Designing an antibody Fv against the UPF0102 protein EZJ44_01970

This site on EZJ44_01970, a UPF0102 protein from Actinomycetaceae, posed a mixed chemical problem. A helix and a neighbouring strand presented greasy side chains, while the loop between them offered a histidine, an asparagine and polar backbone groups. A binder had to cover the hydrophobic surface without leaving buried polar atoms short of partners.

Target sequence: MSNESYFVETPLVDELLRCSRQDLGRWGEACARRYLENHDFVVYESNWRTRGGELDVIGYDPKREAIVAVEVKTRRRIGAGRPEEAITPAKLQRLRALLVQWVLNSGLHPNKLAIDSVGVHVQTHGYTLQHIKDIV

Starting Fv: VH: EVQLVESGGGLVQPGGSLRLSCAASGFTFSDESMNWVRQAPGKGLEWVSWILEEWELTYYADSVKGRFTISRDNAKNSLSLQMNSLRDEDTAVYYCARTFSVGKHRGMDVWGQGTTVTVSS VL: DIQMTQSPSSVSASVGDRVTITCRASQGIKNFLAWYQQKPGKAPKFLIYAASTLQSGVPSRFSGSGSGTDFTLTISSLQPEDFATYYCLQNYRSVITFGGGTKVEIK

In silico complex, binder last:
């Protein structure tokens, strides 16, 4: 499991702090997608939904030679001492099952599978993006 | 050094069952996906099944789907093929093979010597 | 499923001959093609992947070419140890398919 963190300046902070939670989530997913594509991920699909749940981003990471589902969490509250909510073991198992289902439907033949997370946190003059690879 | 050794072949009647095993050594088995390939007497190679390393992802040839189950035990470095409802056309030498991959390109670089399954009345 | 058709089914050749084996896919598979050599009573030996890339330890007299649907394996100067059956394999989709094989025999 590896952890990378970035800060990006943006003039949009005031809008991001005021927009709906739904619009904030959409923006955060777009940020995650741009980040992933800039780091050589090939995005296959976004917002894939089934009766059993959904996957935010599904793509291929050539460095790991893996098909990866990326869970995206976006937040804007500055909470000193407020813990970031981790993906629970139960949620991780559900995400893994969903990724297998997606792969079976695709007919792809992967070498590896992984679950990653991307956290996007709106700050005063921009945002931070944290990518955690291969959550266990 | 890198070895795959199949076992469990034998003579079985049509409709019967048989379980093949493949013992792996000399590499990190849990890092690799694995295959079963068979060859009927005097015939060509036929891919049978594939299994990913740790996830529950498996693929099967249409000719065996619903009758054969591939599984693995990474703690024992062991690959298995459970064969049910066996037919005359399942008579073959069965090989286990390790997947070789570079990027999206694949092959099977390490093969066992095979184990013979004969389905006969 | 993607069908693979090999030709010829057999070829008789002498040591030193140039031997060409072809493989045709029923639909486009880009360069997701591998070649194998099998001697009687032995497991297959992996020769080529990505249509043209030689596996480590494979003699340079072996070469592969093609993309899309039409592929060739060439042995530039046949050696005694090259008498064997050769198989192509497509690995473009989840179901893997071998060609029917080409037996290279001594003339």
């Amino acid at each position: 499991m590896s952890n990378e963190s970035y800060f990006v300046e943006t003039p949009l902070v005031d809008e991001l702090l005021r927009c709906s939670r739904q619009d904030l989530g959409r923006w955060g997913e777009a940020c995650a997608r741009r980040y992933l594509e800039n780091h050589d991920f090939v995005v296959y699909e976004s917002n894939w939904r089934t009766r059993g749940g959904e996957l935010d981003v599904i793509g291929y990471d050539p460095k790991r030679e893996a098909i990866v589902a990326v869970e995206v969490k976006t937040r804007r509250r500055i909470g000193a001492g407020r813990p970031e909510e981790a993906i629970t073991p139960a949620k991780l198992q559900r995400l893994r099952a969903l990724l297998v289902q997606w792969v079976l439907n695709s007919g792809l033949h992967p070498n590896k599978l992984a679950i990653d997370s991307v956290g996007v946190h709106v700050q005063t003059h921009g945002y931070t993006l944290q990518h955690i690879k291969d959550i266990v | 050094e890198v070895q795959l050794v199949e076992s469990g072949g034998g003579l079985v009647q049509p409709g019967g069952s048989l379980r093949l095993s493949c013992a792996a050594s000399g590499f990190t088995f849990s890092d690799e996906s694995m295959n079963w390939v068979r060859q009927a007497p005097g015939k060509g190679l036929e891919w049978v099944s594939w299994i990913l390393e740790e996830w529950e992802l498996t693929y099967y040839a249409d000719s065996v789907k619903g009758r054969f189950t591939i599984s693995r035990d990474n703690a024992k470095n062991s690959l298995s093929l459970q064969m049910n409802s066996l037919r005359d056309e399942d008579t073959a030498v069965y090989y286990c093979a390790r997947t070789f991959s570079v990027g999206k390109h694949r092959g099977m670089d390490v093969w066992g010597q095979g184990t013979t399954v004969t389905v006969s009345s | 499923d993607i069908q693979m058709t090999q030709s010829p089914s057999s070829v008789s050749a002498s040591v030193g001959d140039r031997v060409t084996i072809t493989c045709r896919a029923s639909q486009g598979i880009k360069n997701f093609l591998a070649w194998y050599q099998q001697k009687p009573g032995k497991a297959p030996k992996f020769l080529i992947y990505a249509a043209s890339t030689l596996q480590s330890g494979v003699p340079s007299r072996f070469s592969g070419s093609g993309s899309g649907t039409d592929f060739t394996l060439t042995i530039s100067s046949l050696q005694p140890e090259d008498f064997a059956t050769y198989y192509c394999l497509q690995n473009y989709r989840s179901v893997i398919t071998f060609g029917g094989g080409t037996k290279v025999e001594i003339k």

All the structures and binding effects described here came from computation, not from experiment. Residues are numbered sequentially along each chain, rather than by an antibody scheme.

1. Applied to the starting design, heavy-chain Tyr59→Arg with light-chain Ser94→Arg was predicted to disfavor binding. The tyrosine, in CDR-H2, had hydrogen-bonded to the backbone of target Val103 and Leu108 and lain against Leu104, Leu108 and His109. The serine, in CDR-L3, had used its backbone to bond with target Gly107 and His109. Long cationic side chains may have suited this largely uncharged patch poorly, but the variant could not be placed reliably.

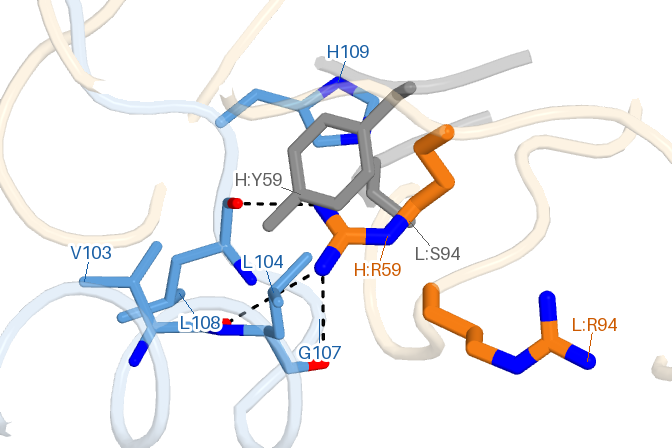
Heavy-chain Tyr59→Arg and light-chain Ser94→Arg near target Val103, Gly107 and His109, with old side chains gray, new ones orange and target residues blue. Throughout, dashed lines are the polar contacts of just the one model drawn; the discussion ignores those that don't recur across predictions.

2. Our calculations indicated that heavy-chain Trp50→Tyr with heavy-chain Tyr59→Ser strongly disfavored complex formation. The CDR-H2 tryptophan had hydrogen-bonded to target His109 and covered both it and Pro110. Both replacements shrank aromatic side chains around that loop, so lost packing was a plausible cause, although no trustworthy pose emerged.

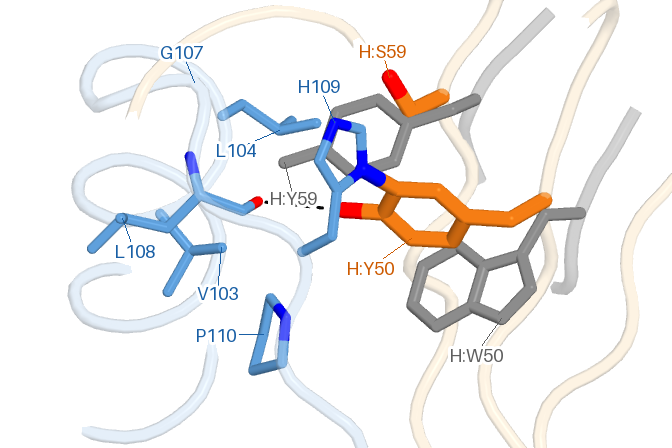
Heavy-chain Trp50→Tyr and Tyr59→Ser beside target Leu104, His109 and Pro110.

3. In the variant with heavy-chain Trp55→Thr and light-chain Arg93→His, predicted binding was much weaker than in the running best. This CDR-H2 tryptophan had bridged the target's helix (Arg96, Leu99, Val100) and strand (Leu113, Ala114, Ile115), whereas the CDR-L3 arginine had only grazed target Gly107 and His109. Threonine cannot fill the space of an indole, which made it the likelier culprit, but it was not tested alone and the new geometry was uncertain.

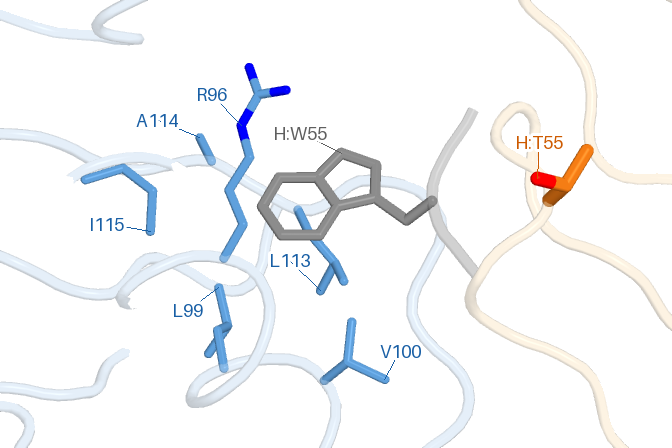
Heavy-chain Trp55→Thr, laid onto the earlier design's pose, among target Arg96, Leu99, Val100, Leu113 and Ile115.

4. The computed effect of heavy-chain Gly103→Asn with light-chain Arg93→Tyr, judged against the running best, was a reduction in binding. The glycine's backbone, in CDR-H3, had hydrogen-bonded to target Glu65 and Asn111. Glycine allows turns that other residues resist, so a side chain may have strained the loop. There was no dependable structure to check this against.

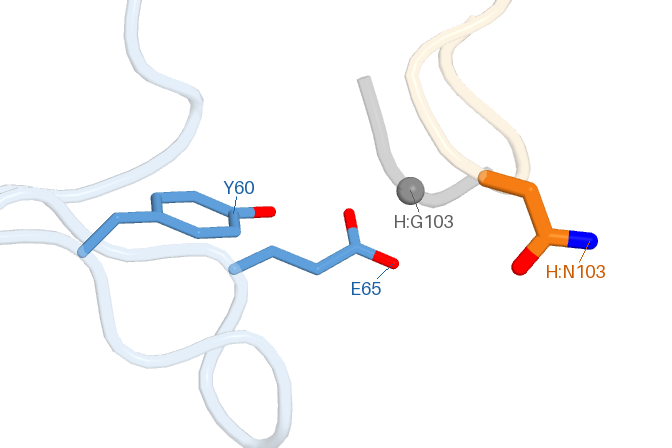
Heavy-chain Gly103→Asn near target Tyr60 and Glu65.

5. Our model estimated that heavy-chain Trp50→Tyr with heavy-chain Leu57→Gln greatly diminished binding. The CDR-H2 leucine had nestled against target Val100, Val103, Leu104 and Pro110, a surface with little to offer a polar amide. The indole next to target His109 was replaced too, and with the pose unresolved, either change could have been responsible.

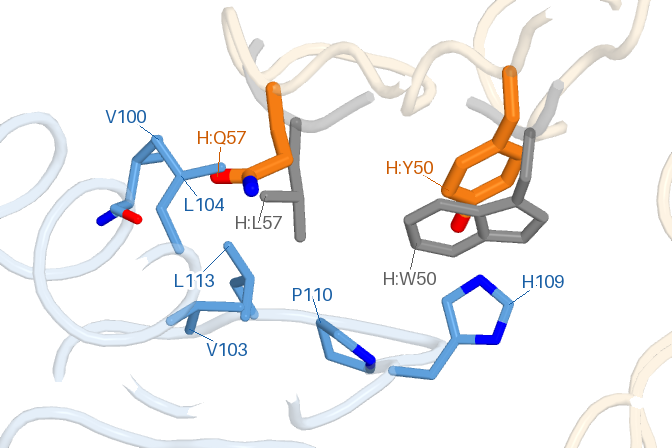
Heavy-chain Trp50→Tyr and Leu57→Gln with target Val100, Val103, Leu104 and His109.

6. Applied to the running best, heavy-chain Leu57→Trp with heavy-chain Ser101→His was predicted to disfavor binding heavily. Tryptophan kept the hydrophobic character but may have been too bulky against the target helix. Histidine, in CDR-H3, replaced a serine that had hydrogen-bonded to target Asn111. Neither new ring could be located with confidence.

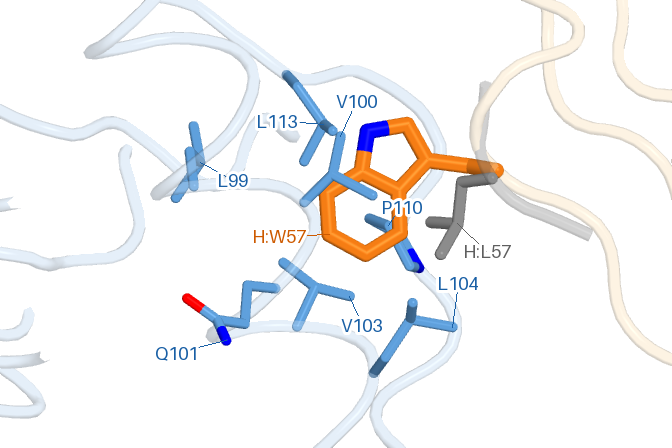
Heavy-chain Leu57→Trp, superimposed on the earlier design's pose, beside target Val100, Val103, Leu104 and Pro110.

7. Our calculations indicated that heavy-chain Leu57→Ser with light-chain Arg93→Ser strongly disfavored complex formation. Serine was probably too small and polar to cover the helix, though the modelled arrangement was unreliable. Polar, larger and smaller substitutes for this leucine had now all accompanied large losses, suggesting that both its size and its greasiness mattered.

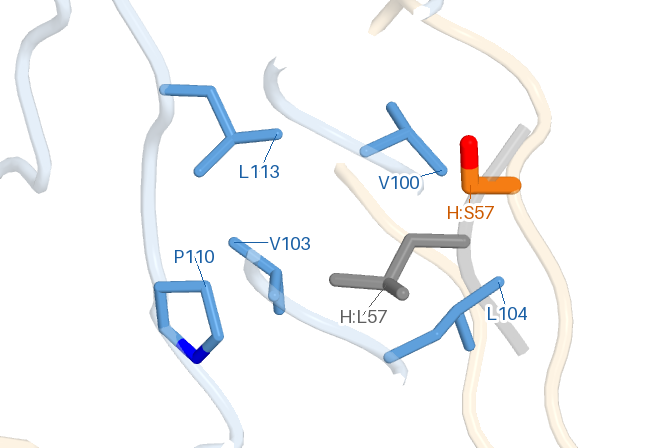
Heavy-chain Leu57→Ser facing target Val100, Val103 and Leu104.

8. With heavy-chain Glu53→Asn and light-chain Asn91→Tyr, the modelled bond with the target was stronger than in the running best. The CDR-H2 glutamate had merely brushed target Asn111 and Lys112, and the asparagine made no lasting contact. The CDR-L3 position had no stable target contact before or after, while light-chain Ile96 lost its packing against target His109. The contacts did not explain the gain. Both replacements were carried forward.

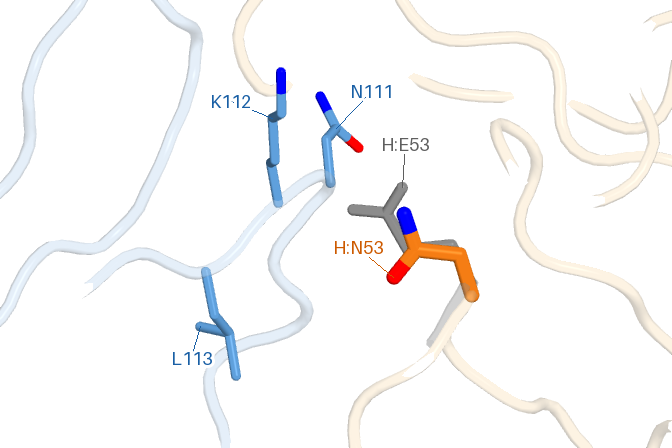
Heavy-chain Glu53→Asn near target Asn111, Lys112 and Leu113.

9. The predicted effect of heavy-chain Glu56→Arg, Tyr59→Arg and Gly103→Pro, judged against the new running best, was a large reduction in binding. The CDR-H2 glutamate had only skimmed target Val100, but the other positions were well engaged. Arginine removed the phenol that bonded to the target backbone, and proline stiffened CDR-H3 where it had met target Glu65 and Asn111. Either could have hurt, and no reliable pose distinguished them.

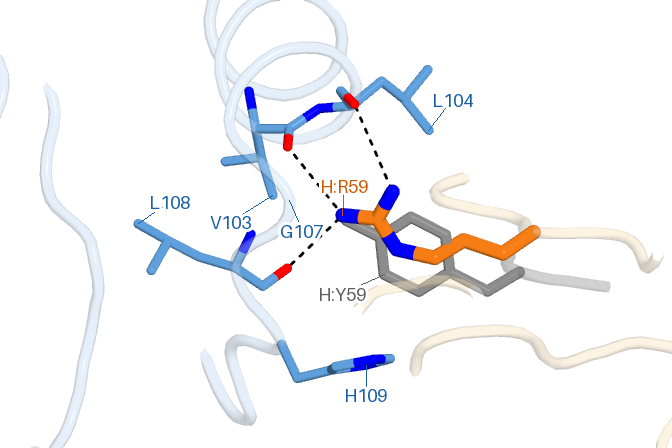
Heavy-chain Tyr59→Arg beside target Val103, Leu104, Leu108 and His109.

10. Our model estimated that heavy-chain Gly103→Leu with light-chain Arg93→Val diminished binding. The glycine's backbone hydrogen bonds to target Glu65 and Asn111 vanished, leaving leucine in glancing contact with target Tyr60 and Glu65. Valine also gave up a hydrogen bond that the arginine made to the backbone of target Ser106 in the running best. Both positions apparently surrendered polar contacts for little packing in return.

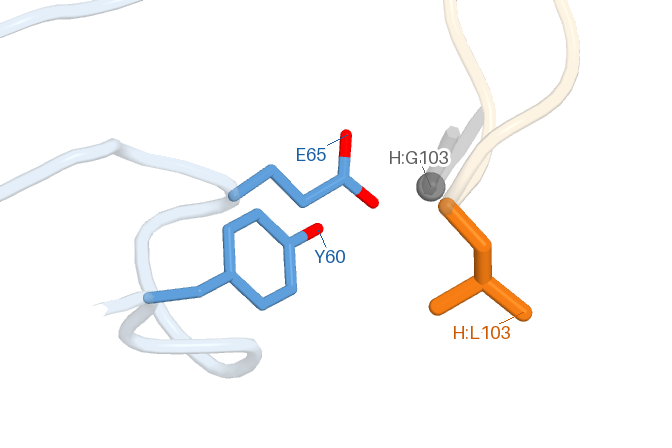
Heavy-chain Gly103→Leu next to target Tyr60 and Glu65.

11. Applied to the running best, heavy-chain Glu56→Leu and Arg106→His with light-chain Arg93→His were predicted to be binding-neutral. The CDR-H3 arginine had hydrogen-bonded to target His109 and Asn111, and its replacement kept only the packing against His109. The light-chain histidine lost the bond to target Ser106, and the leucine stayed at the fringe of target Val100. Those hydrogen bonds seemed dispensable, or their loss was offset. The replacements were not kept.

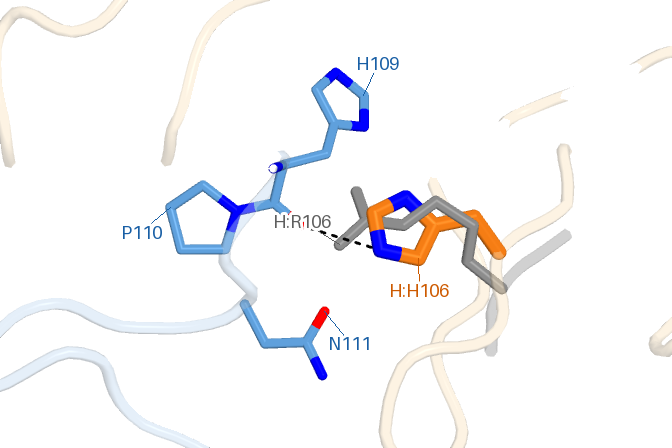
Heavy-chain Arg106→His with target His109, Pro110 and Asn111.

12. Our calculations indicated that heavy-chain Tyr59→Phe with light-chain Arg93→Ile and Ser94→Gln strongly favored complex formation. Lacking a hydroxyl, phenylalanine lost the hydrogen bonds to the backbone of target Val103 and Leu108, but its ring rested on Leu104, His109 and Pro110. Glutamine took over those same backbone partners and lay along target Gly107, Leu108 and His109, while isoleucine hardly engaged. Elsewhere, the backbone of heavy-chain His105 bonded to target Asn111, and light-chain Ile96 returned to target His109. Handing the polar role to glutamine while keeping the ring may have helped, though no replacement was isolated. All three were carried forward.

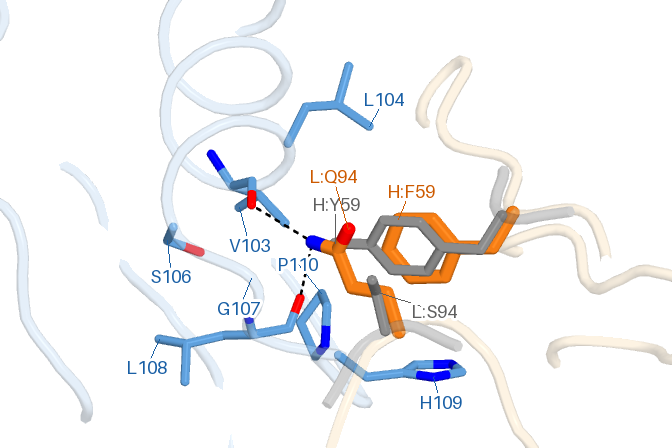
Heavy-chain Tyr59→Phe and light-chain Ser94→Gln around target Val103, Leu104, Gly107, Leu108 and His109.

13. In the variant with heavy-chain Glu56→Asp and Arg106→Leu, computed binding was far weaker than in the running best. Aspartate remained marginal at target Val100. Leucine still touched target His109 but lost the arginine's hydrogen bonds to that residue's backbone and to Asn111. Light-chain Gln94 and Ile96 stopped packing against target His109, and heavy-chain His105 released target Asn111, although other contacts formed, including a bond from heavy-chain Ser101 to that asparagine. Since variant 11 had tolerated losing the arginine, this wider rearrangement may have mattered more than its missing bonds.

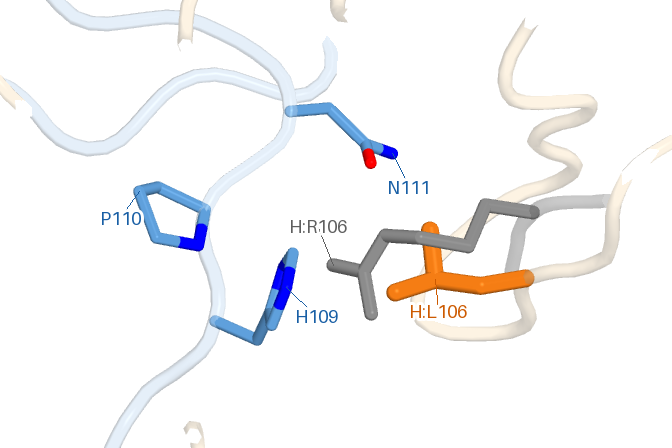
Heavy-chain Arg106→Leu beside target His109, Pro110 and Asn111.

14. The modelled effect of heavy-chain Glu32→Tyr with light-chain Ile93→Arg, judged against the running best, was an improvement in binding. The restored arginine hydrogen-bonded to target His109 through its backbone, while light-chain Gln94 lost its packing there. Neither glutamate nor tyrosine, in CDR-H1, held a persistent target contact. The contacts explained little, and a shift in loop shape or overall charge was only a possibility. Both replacements were kept.

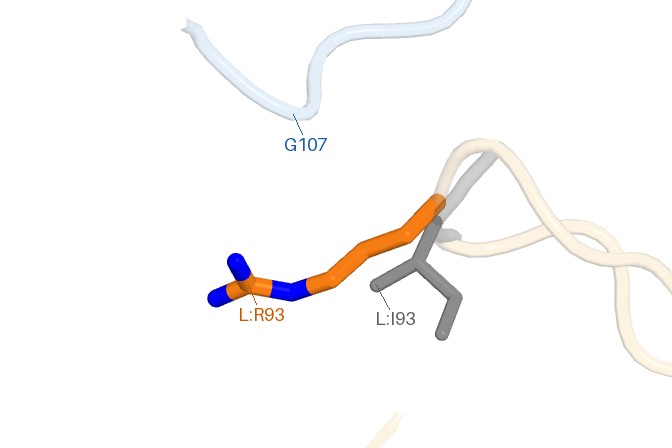
Light-chain Ile93→Arg near target Gly107.

15. Our model estimated that heavy-chain Trp50→Tyr and Glu56→Ile with light-chain Arg93→His sharply diminished binding. The tryptophan and arginine had both engaged target His109, while the glutamate was peripheral, and the new contacts could not be established. Every variant containing this tyrosine had fallen steeply despite different companions, which pointed to a preference for the larger indole.

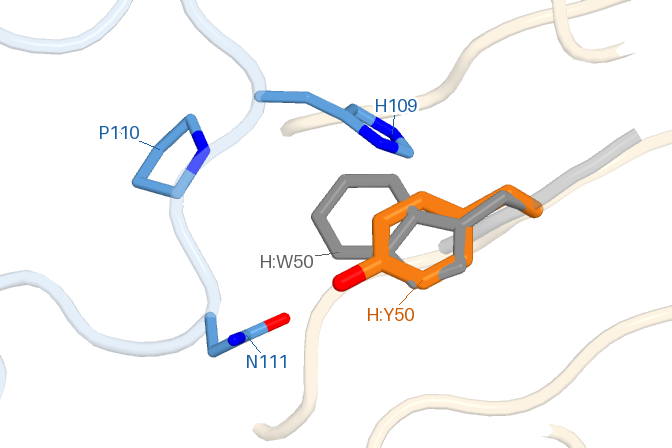
Heavy-chain Trp50→Tyr with target His109, Pro110 and Asn111.

16. Applied to the running best, heavy-chain Phe59→Tyr with heavy-chain Arg106→Thr was predicted to favor binding. Tyrosine regained its hydrogen bonds to the backbone of target Val103 and Leu108, and threonine kept only the packing against target His109. The pose also shifted, bringing in CDR-H1: heavy-chain Asp31 met target Lys112, heavy-chain Tyr32 met target Asn111, and heavy-chain Ser33 bonded to the backbone of target Pro110. In exchange, heavy-chain Leu57 left that proline, and heavy-chain Gly103 let go of target Glu65 and Asn111. The compact threonine may have permitted this reseating, but its share could not be separated from the tyrosine's. Both were carried forward.

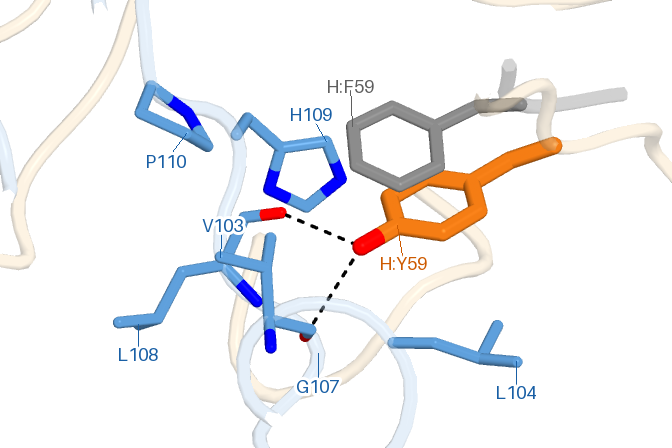
Heavy-chain Phe59→Tyr beside target Val103, Leu104, Leu108 and His109.

17. Our calculations indicated that heavy-chain Ser33→Asn with heavy-chain Phe100→Arg strongly disfavored complex formation. Asparagine preserved the bond to the backbone of target Pro110 but lost the serine's backbone bond to Asn111. In CDR-H3, arginine formed a salt bridge with target Glu65, whereas phenylalanine had only grazed Asn111. Meanwhile, heavy-chain Asp31 parted from target Lys112, and target Asn111 lost packing from heavy-chain Tyr32 and a hydrogen bond from heavy-chain Asn53. The salt bridge apparently could not repay the looser fit around that loop.

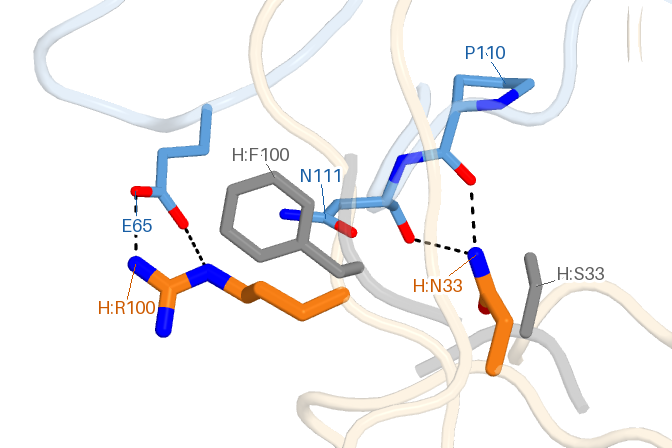
Heavy-chain Ser33→Asn and Phe100→Arg with target Glu65, Pro110 and Asn111.

The best design overall was variant 16, which had a confidently modelled interface and was predicted to bind far better than the start. It differed from the start by heavy-chain Glu32→Tyr, Glu53→Asn and Arg106→Thr, and light-chain Asn91→Tyr and Ser94→Gln.

Final Fv: VH: EVQLVESGGGLVQPGGSLRLSCAASGFTFSDYSMNWVRQAPGKGLEWVSWILNEWELTYYADSVKGRFTISRDNAKNSLSLQMNSLRDEDTAVYYCARTFSVGKHTGMDVWGQGTTVTVSS VL: DIQMTQSPSSVSASVGDRVTITCRASQGIKNFLAWYQQKPGKAPKFLIYAASTLQSGVPSRFSGSGSGTDFTLTISSLQPEDFATYYCLQYYRQVITFGGGTKVEIK

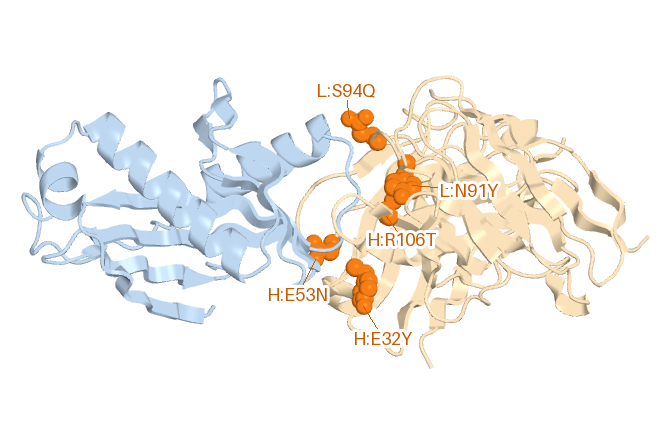
The whole final complex, with the target pale blue, the binder pale orange and side chains that differ from the start as orange spheres.

For the target's helix and strand, the predictions favored a hydrophobic core built from CDR-H2, with heavy-chain Trp55 spanning both and a medium-sized aliphatic residue, heavy-chain Leu57, on the helix. Around target His109 they favored aromatic rings, namely heavy-chain Trp50 and either tyrosine or phenylalanine at heavy-chain position 59. The nearby target backbone had a hydrogen-bond donor in every running best, supplied by that tyrosine or by light-chain Gln94, which ended up bonded to the backbone of target Leu104.

Around target Pro110 and Asn111, the favored design used small, neutral polar residues (heavy-chain Ser33, Asn53 and Thr99), backed by the ring of heavy-chain Tyr32. It kept a flexible glycine at heavy-chain position 103 and a compact threonine at heavy-chain position 106.

In the heavy chain, the predictions argued against shrinking either interface tryptophan, changing the size or polarity of Leu57, removing the ring at position 59 or replacing Gly103. They also disfavored Leu106 paired with Asp56, and Asn33 paired with Arg100. Because the replacements always came in groups, each single-position preference remained an inference.